Mutating a nanobody against a DUF6429 domain-containing protein

The target was a DUF6429 domain-containing protein from Bacillota: MSNNMTVEQAIKELTLLLLYLTSWEEDEPFGKFHRSWKGYDFDVLNELTDENLITGSHKAKSVYLTEQGVEKAKELVEKYLGRNK

The starting nanobody, numbered sequentially rather than by an antibody scheme, was: QWQLVESGGGLVQAGGSLRLSCTASGFLDDGIITGWYRQTAGNEREWVAFIDGDGWIRYADSVKGRFTISRDNAKNTVYLQMNSLKPEDTAVYYCAAYDPEDKVLSWGQGTPVTVSS

Modelled complex:
Amino acid sequence: MSNNMTVEQAIKELTLLLLYLTSWEEDEPFGKFHRSWKGYDFDVLNELTDENLITGSHKAKSVYLTEQGVEKAKELVEKYLGRNK
Amino acid sequence: QWQLVESGGGLVQAGGSLRLSCTASGFLDDGIITGWYRQTAGNEREWVAFIDGDGWIRYADSVKGRFTISRDNAKNTVYLQMNSLKPEDTAVYYCAAYDPEDKVLSWGQGTPVTVSS
Repeated sequence: MSNNMTVEQAIKELTLLLLYLTSWEEDEPFGKFHRSWKGYDFDVLNELTDENLITGSHKAKSVYLTEQGVEKAKELVEKYLGRNK
Repeated sequence: QWQLVESGGGLVQAGGSLRLSCTASGFLDDGIITGWYRQTAGNEREWVAFIDGDGWIRYADSVKGRFTISRDNAKNTVYLQMNSLKPEDTAVYYCAAYDPEDKVLSWGQGTPVTVSS
């Protein structure tokens, strides 16, 4: 990680982490996926969508986390919630 | 609610290729998840691949690397390019559209694919 993370970068990173931590796994006709409610700044959600970390209809109340999104979020779990010494 | 019309099925030798098409009668919003199922005789229908309007794609493990799904939102059409076909790919292939907000799944009548050894 860079030595100088901006507040905006931190908000985006923490938003992805919160989406994951509050997500539920839903059995969809096409498999099991993580879904999460859109309770965050839309500009941040759009950035996460542009990075292929989340996806879904602009009109929906929830998003899906993509495979990349879940993978990145698991890294963030270790960063923020992992054992720190 | 969509009417889904599949085409492109047929008979092909193992190692060959087919391209399936599916046209929806209604507008496919970006969040509508579209894809393909298949069903062999005597077995449950299984999903094969899906794609949404933003290009989020997932494949079943049995077809990864051999099948490619794509979607043309302007034409309300979903494609399945099937390469390196095996006899075990023999099935009726169904196009499907799913609205995750309403939990409504629609699919067509199916298009048969036979892969001969």

All structures and binding changes here came from computational prediction, and none was measured at the bench.

After G55R in CDR2, the nanobody was predicted to bind about as before. Neither the glycine nor the arginine held a steady contact with the target, which probably explained why so large a change was tolerated. The neighbouring binder Asp54 lost its hydrogen bond to target Thr55 at no apparent cost. The starting nanobody remained the parent sequence.

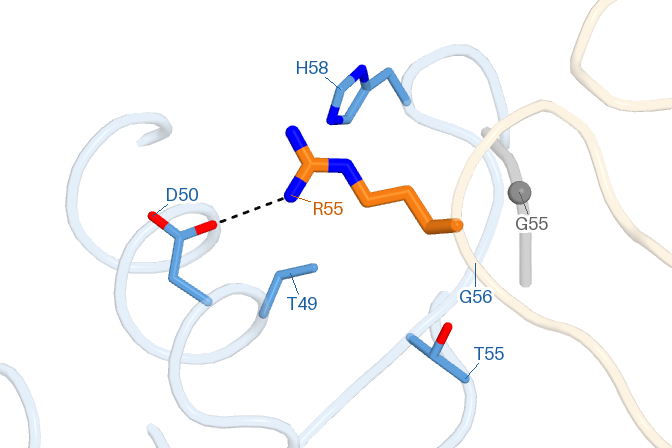
G55R near target Thr55, Gly56 and His58, with the old binder laid onto the new pose, the old side chain in gray, the new one in orange and target residues in blue. In every panel, a dashed line is a polar contact in that particular model; only those that persist from model to model count as bonds in the text.

The F50E+Y98L+P100D mutant's predicted binding fell far below that of the parent sequence. In the parent, CDR2 Phe50 lay against target Phe30 and Phe33. In CDR3, Tyr98 covered target Glu28, Pro29 and Phe30, while Pro100 met target Tyr64. The mutant could not be placed confidently. Trading rings for acids and a smaller leucine plausibly spoiled the fit to this largely nonpolar surface, but no one mutation could be blamed.

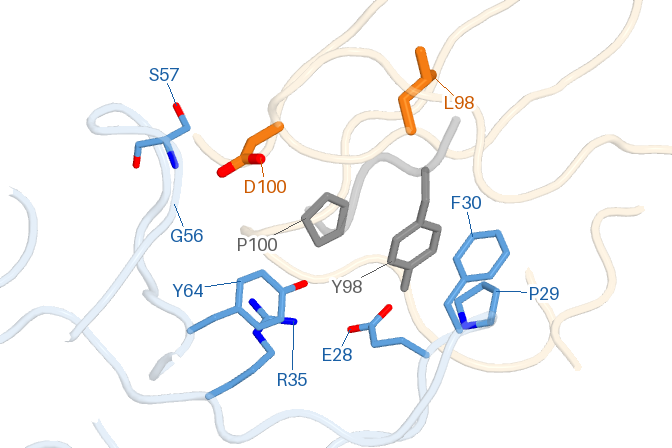
Y98L and P100D, with target Glu28, Pro29, Phe30, Arg35 and Tyr64.

The W56Q mutant was expected to lose affinity. This CDR2 tryptophan had spread across target Phe33, Thr55, Tyr64 and Thr66. Glutamine kept the threonine contacts and hydrogen bonded to target Asn52, but reached neither aromatic ring. In CDR1, Asp29 also let go of target Ser57, and Ile33 of target Tyr64. A slim polar side chain seemed a poor substitute for the broad indole.

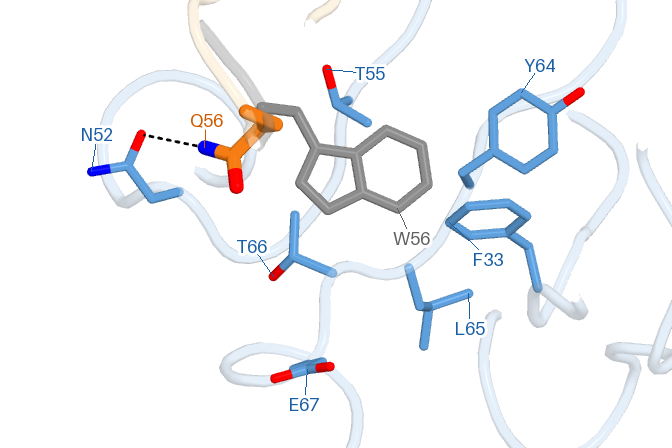
W56Q among target Phe33, Asn52, Thr55, Tyr64 and Thr66.

With I32T+D52N+W56Y, modelled binding stayed about the same, and the mutations were not kept. CDR1 position 32 had no stable contact either way, and in CDR2, Asn52 preserved the hydrogen bond to target Thr55. Binder Tyr56 gave up target Phe33 and Tyr64 but kept the threonines and bonded to the backbone of target Glu67. Among other shifts, binder Asp30 replaced Asp29 as the partner of target Ser57. Another large aromatic may have been adequate at 56, though the accompanying mutations could have compensated.

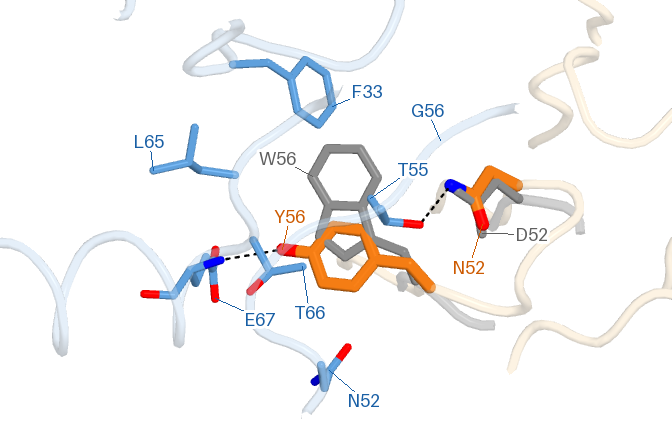
W56Y and D52N, with target Phe33, Thr55, Thr66 and Glu67.

The D54L mutant's computed binding paralleled that of the parent sequence. This CDR2 position exchanged a hydrogen bond to target Thr55 for packing against target Gly56. Either the hydrogen bond was worth little or the nonpolar contact made up for it.

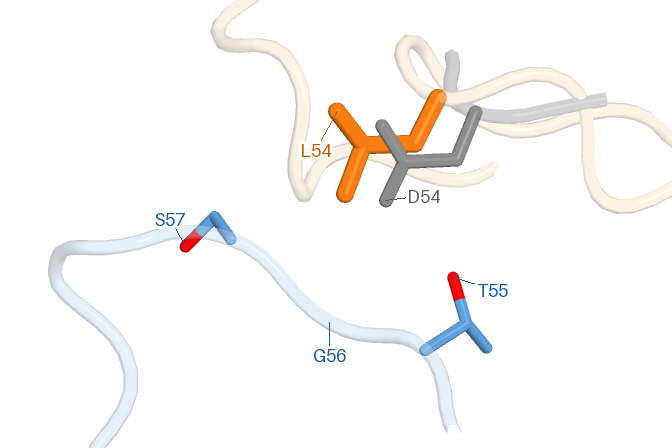
D54L beside target Thr55, Gly56 and Ser57.

P100D on its own was predicted to cost affinity. The CDR3 proline had rested on target Tyr64, with its backbone hydrogen bonded to target Arg35. Aspartate formed a salt bridge with that arginine and a hydrogen bond to the tyrosine, but it also sat close to the negative charge of target Glu28. Meanwhile, binder Glu101 lost its own bridge to target Arg35 and its contact with target Ala60. Repulsion and a disturbed loop probably outweighed the new bonds.

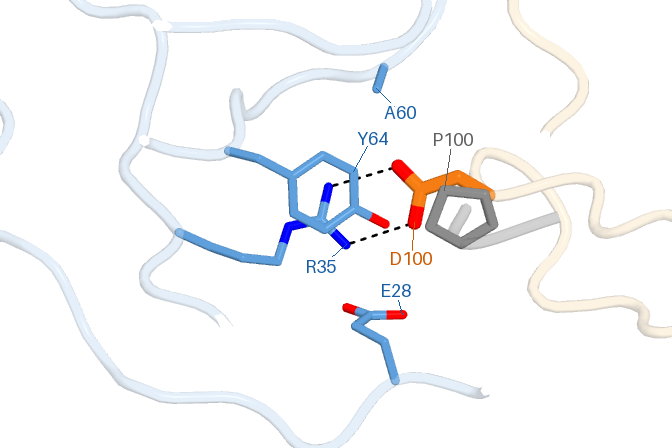
P100D with target Glu28, Arg35, Ala60 and Tyr64.

After A96R, the nanobody was expected to bind far more loosely. The small alanine at the base of CDR3 had been tucked against target Phe30, and no reliable complex emerged with arginine. A long, charged side chain most likely could not be accommodated beside that ring.

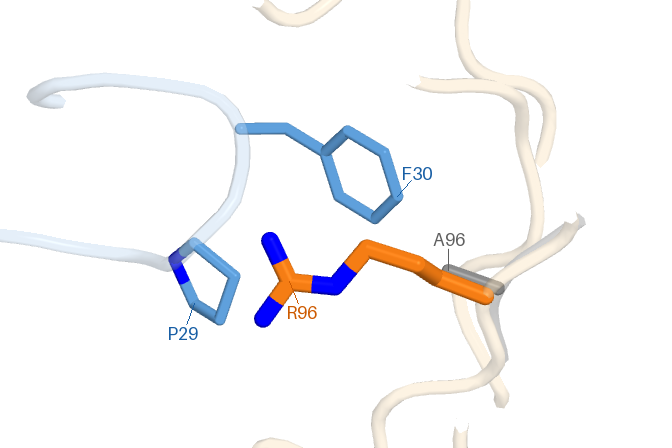
A96R next to target Pro29 and Phe30.

The D54T mutant matched the parent sequence in predicted binding. Threonine's hydroxyl could stand in for the acid, and the hydrogen bond to target Thr55 survived. Binder Asp52 lost its own bond to that residue, suggesting some slack in this polar network.

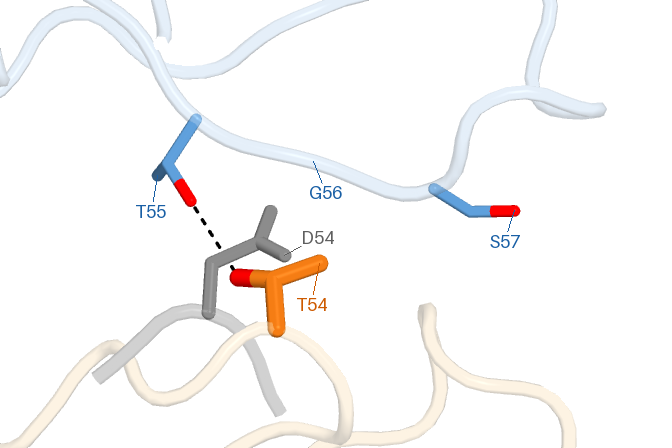
D54T alongside target Thr55, Gly56 and Ser57.

The K103Q mutant was expected to keep the affinity of the parent sequence. The CDR3 lysine had formed a salt bridge with target Glu26 while lying near the like-charged target Arg35. Glutamine hydrogen bonded to the same glutamate. Removing the charge took away both an attraction and a repulsion, which may have cancelled.

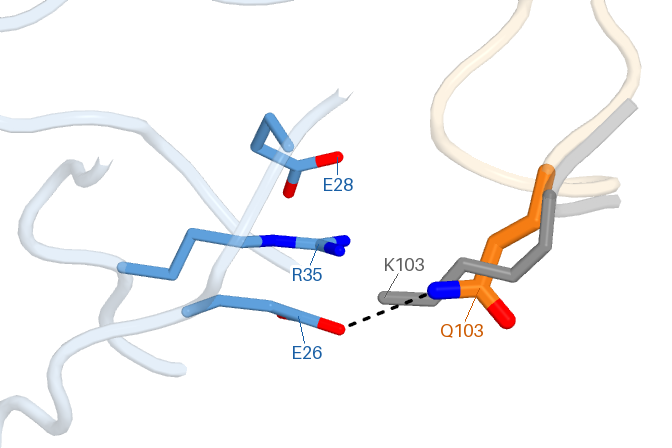
K103Q with target Glu26, Glu28 and Arg35.

After D52N+D54Q+K103D, the nanobody was predicted to bind tighter, and this mutant became the parent sequence. Binder Asn52 and Gln54 both retained hydrogen bonds to target Thr55, and the longer glutamine also reached the backbone of target Gly56. Binder Asp103 had no lasting contact, so lysine's salt bridge and repulsion were both gone. Binder Tyr98 lost its hydrogen bond to target Glu28, and binder Glu101 its bridge to target Arg35. Neutral amides may have suited the uncharged patch better than two nearby acids, but the gain could not be assigned to any one mutation.

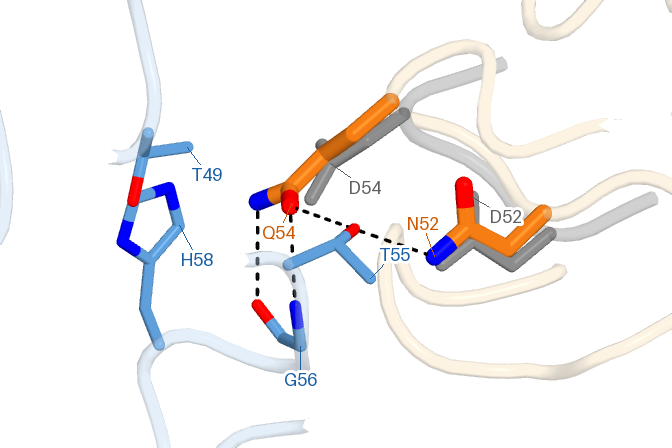
D54Q and D52N, with target Thr49, Thr55, Gly56 and His58.

The F50W+Q54H+L105F mutant underperformed the new parent sequence in modelled binding. Binder Trp50 still lay on target Phe30 and Phe33, and Phe105 in CDR3 still met target Pro29, so the extra bulk found no new partners. Binder His54 kept the bond to target Gly56 but not to Thr55. Crowding was possible, although the contacts did not single out a cause.

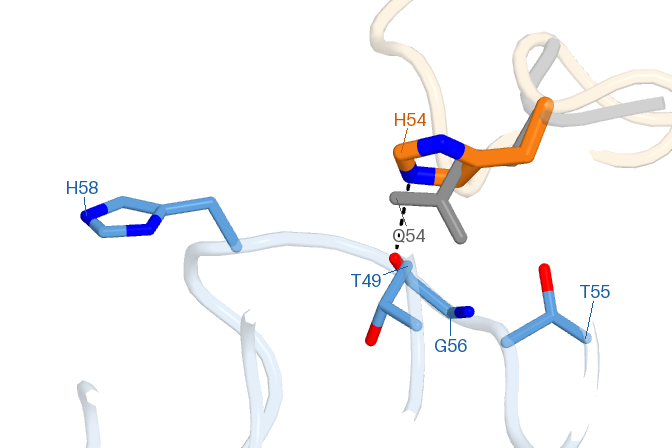
Q54H near target Thr49, Thr55, Gly56 and His58.

W56H was predicted to cause a large loss of affinity. Histidine touched target Thr55 and Thr66 but no longer Phe33 or Tyr64. As with glutamine at this position, binder Ile33 also came away from target Tyr64, which had not happened in the tyrosine-containing mutant. A small, polar ring was apparently not enough here.

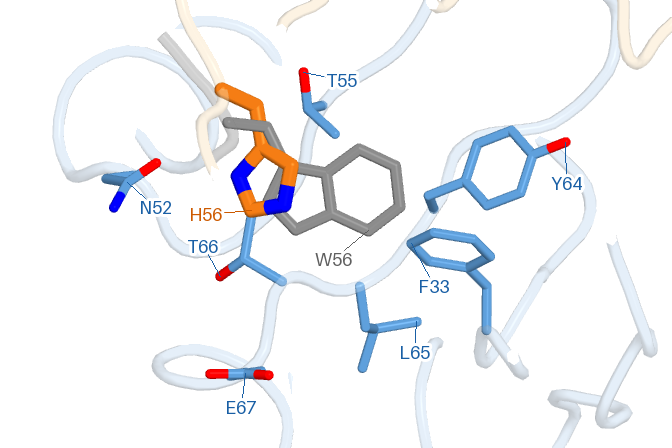
W56H among target Phe33, Thr55, Tyr64 and Thr66.

With I33Q in CDR1, the nanobody was expected to bind much as before. Isoleucine had packed against target Phe30 and Tyr64. Glutamine stayed on the phenylalanine and hydrogen bonded to the tyrosine, while binder Trp56 picked up a bond to target Glu67. The tyrosine's hydroxyl probably made this spot hospitable to a polar side chain.

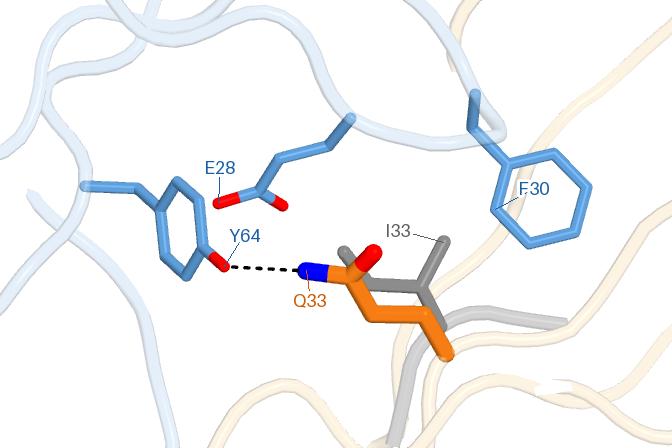
I33Q with target Glu28, Phe30 and Tyr64.

The Q54K mutant's computed binding was level with that of the parent sequence. Lysine gave up glutamine's hydrogen bonds and only grazed target Thr49, Thr55 and Gly56, while binder Glu101 regained its salt bridge with target Arg35. This argued against the glutamine's bonds being essential.

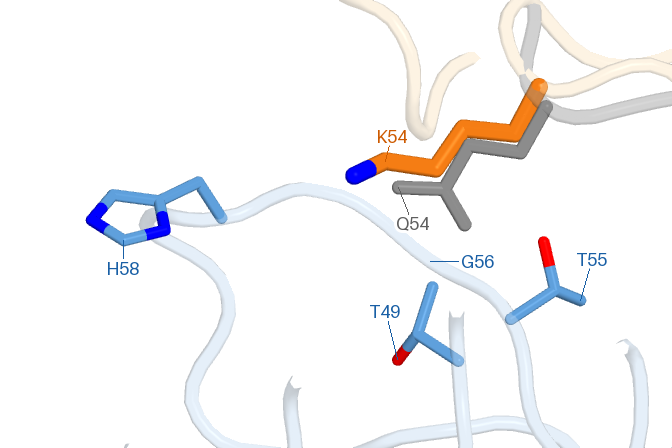
Q54K beside target Thr49, Thr55 and Gly56.

The Q54R mutant was predicted to retain the parent's affinity. Arginine leaned on the target's helical Thr49 instead of bonding to Thr55 and Gly56, and the bridge from binder Glu101 to target Arg35 returned again. Position 54 looked permissive, and glutamine stayed in the parent sequence.

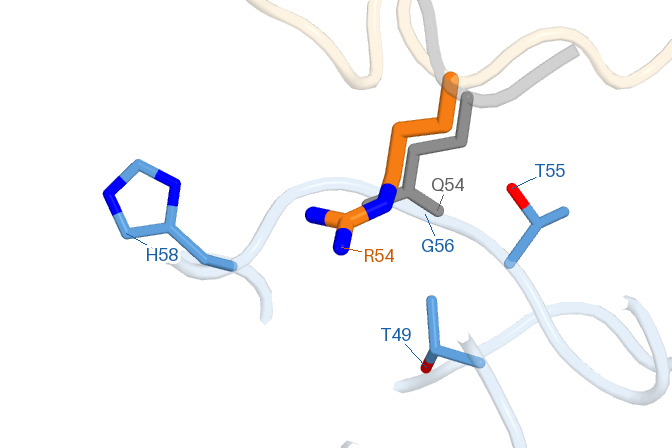
Q54R with target Thr49, Thr55 and Gly56.

After G31A in CDR1, modelled binding was looser. Glycine had only brushed target Gly56 and Ser57, whereas alanine packed against the serine, so the contacts alone did not explain the drop. The loop may have needed glycine's backbone freedom or its very close approach.

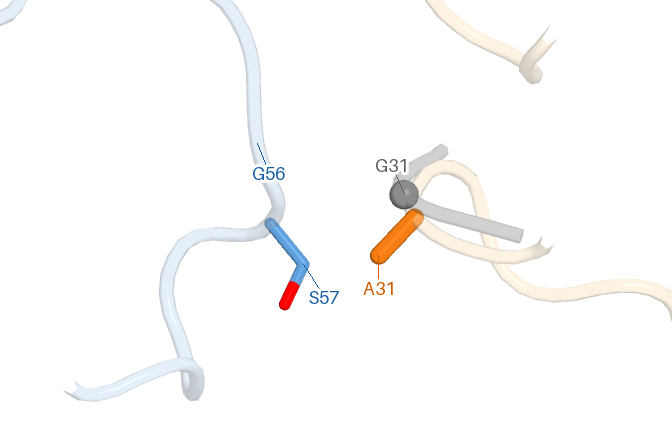
G31A next to target Gly56 and Ser57.

The D29R+G31P+G35L mutant trailed the parent sequence by a wide margin in predicted binding. Within CDR1, Asp29 had hydrogen bonded to target Ser57, Gly31 had sat beside the same loop, and Gly35 had just reached target Phe30. The mutant gave no trustworthy binding geometry. A reversed charge, a stiffened backbone and added bulk near the phenylalanine were all plausible causes.

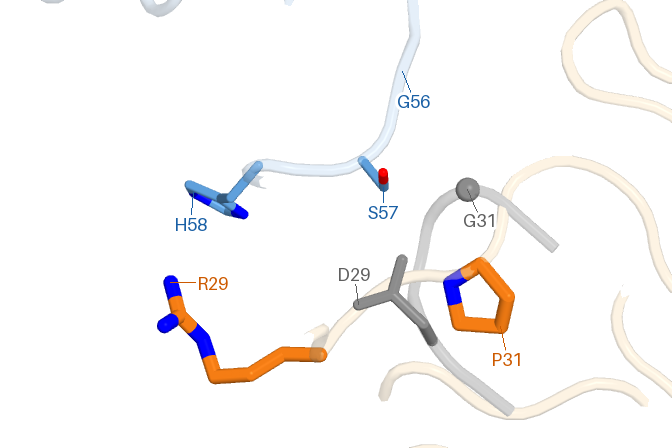
D29R and G31P, with target Gly56, Ser57 and His58.

The N52L mutant was expected to lose a great deal of affinity. Leucine packed against target Thr55 and Tyr64 but could not make asparagine's hydrogen bond to the threonine. Binder Gln54 also lost its bonds to target Thr55 and Gly56, as did binder Asp29 to target Ser57. Since the two side chains are similar in size, a polar group at 52 seemed to help organize the surrounding network.

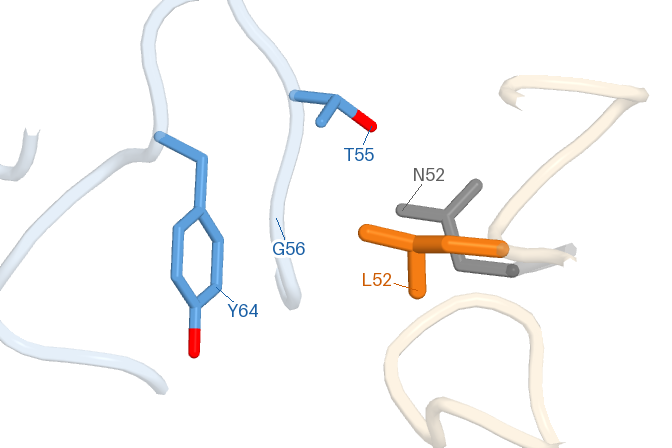
N52L with target Thr55, Gly56 and Tyr64.

After R58G in CDR2, the nanobody was predicted to bind far tighter, and the mutation was kept. Arginine had formed a salt bridge with target Glu67 in the parent sequence, while glycine made no persistent contact, so the contacts did not account for the gain. Removing a long side chain may have relieved crowding or let CDR2 settle, but that was conjecture.

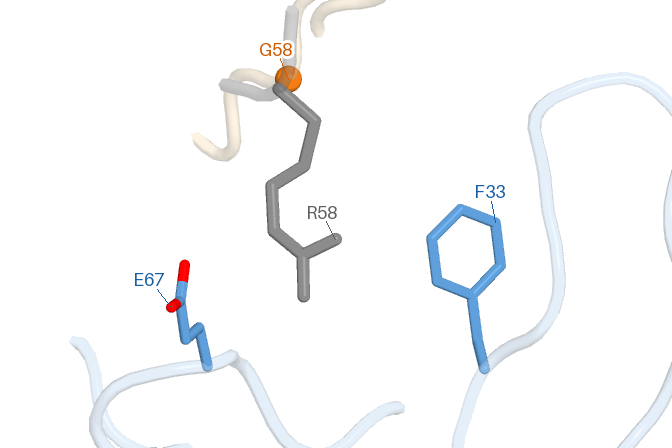
R58G near target Phe33 and Glu67.

The best design overall carried D52N+D54Q+R58G+K103D. It had a confidently modelled interface and was predicted to bind far better than the starting nanobody.

Its sequence was: QWQLVESGGGLVQAGGSLRLSCTASGFLDDGIITGWYRQTAGNEREWVAFINGQGWIGYADSVKGRFTISRDNAKNTVYLQMNSLKPEDTAVYYCAAYDPEDDVLSWGQGTPVTVSS

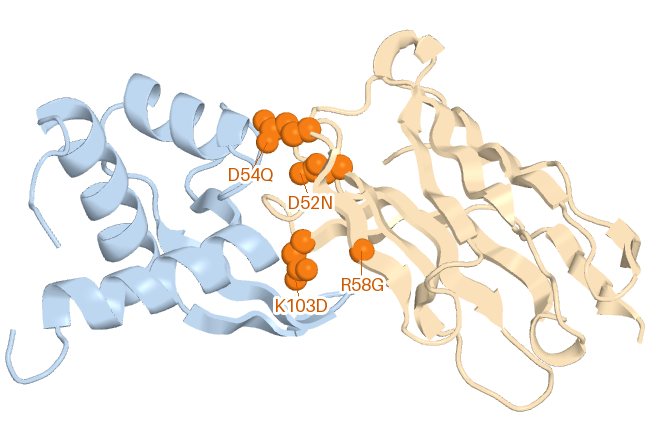
The whole final complex, with the target in pale blue, the binder in pale orange and side chains that differ from the start as orange spheres.

Taken together, the predictions favored an aromatic and nonpolar surface around target Pro29, Phe30, Phe33 and Tyr64. The binder supplied it through framework Tyr37 and Trp47, which were never mutated, along with Ile33, Phe50, Trp56, Tyr98, Pro100 and Leu105. Single mutations supported a large aromatic at 56 and proline over aspartate at 100, while position 33 also accepted glutamine.

Along target Thr55, Gly56 and Ser57, the predictions favored a small hydrogen-bonding side chain at binder position 52 and glycine at 31, with binder Asp29 bonding to the serine. They also preferred little bulk at two other binder positions, with alanine at 96 and glycine at 58 each far ahead of arginine. Binder positions 54, 55 and 103 looked forgiving.

The changes to avoid, by these predictions, were a smaller polar residue at binder position 56, leucine at 52, even an extra methyl at 31, a bulky charge beside target Phe30 and an acid near target Glu28. Salt bridges were a poor guide on their own, since P100D made one and lost predicted affinity, while R58G removed one and gained it.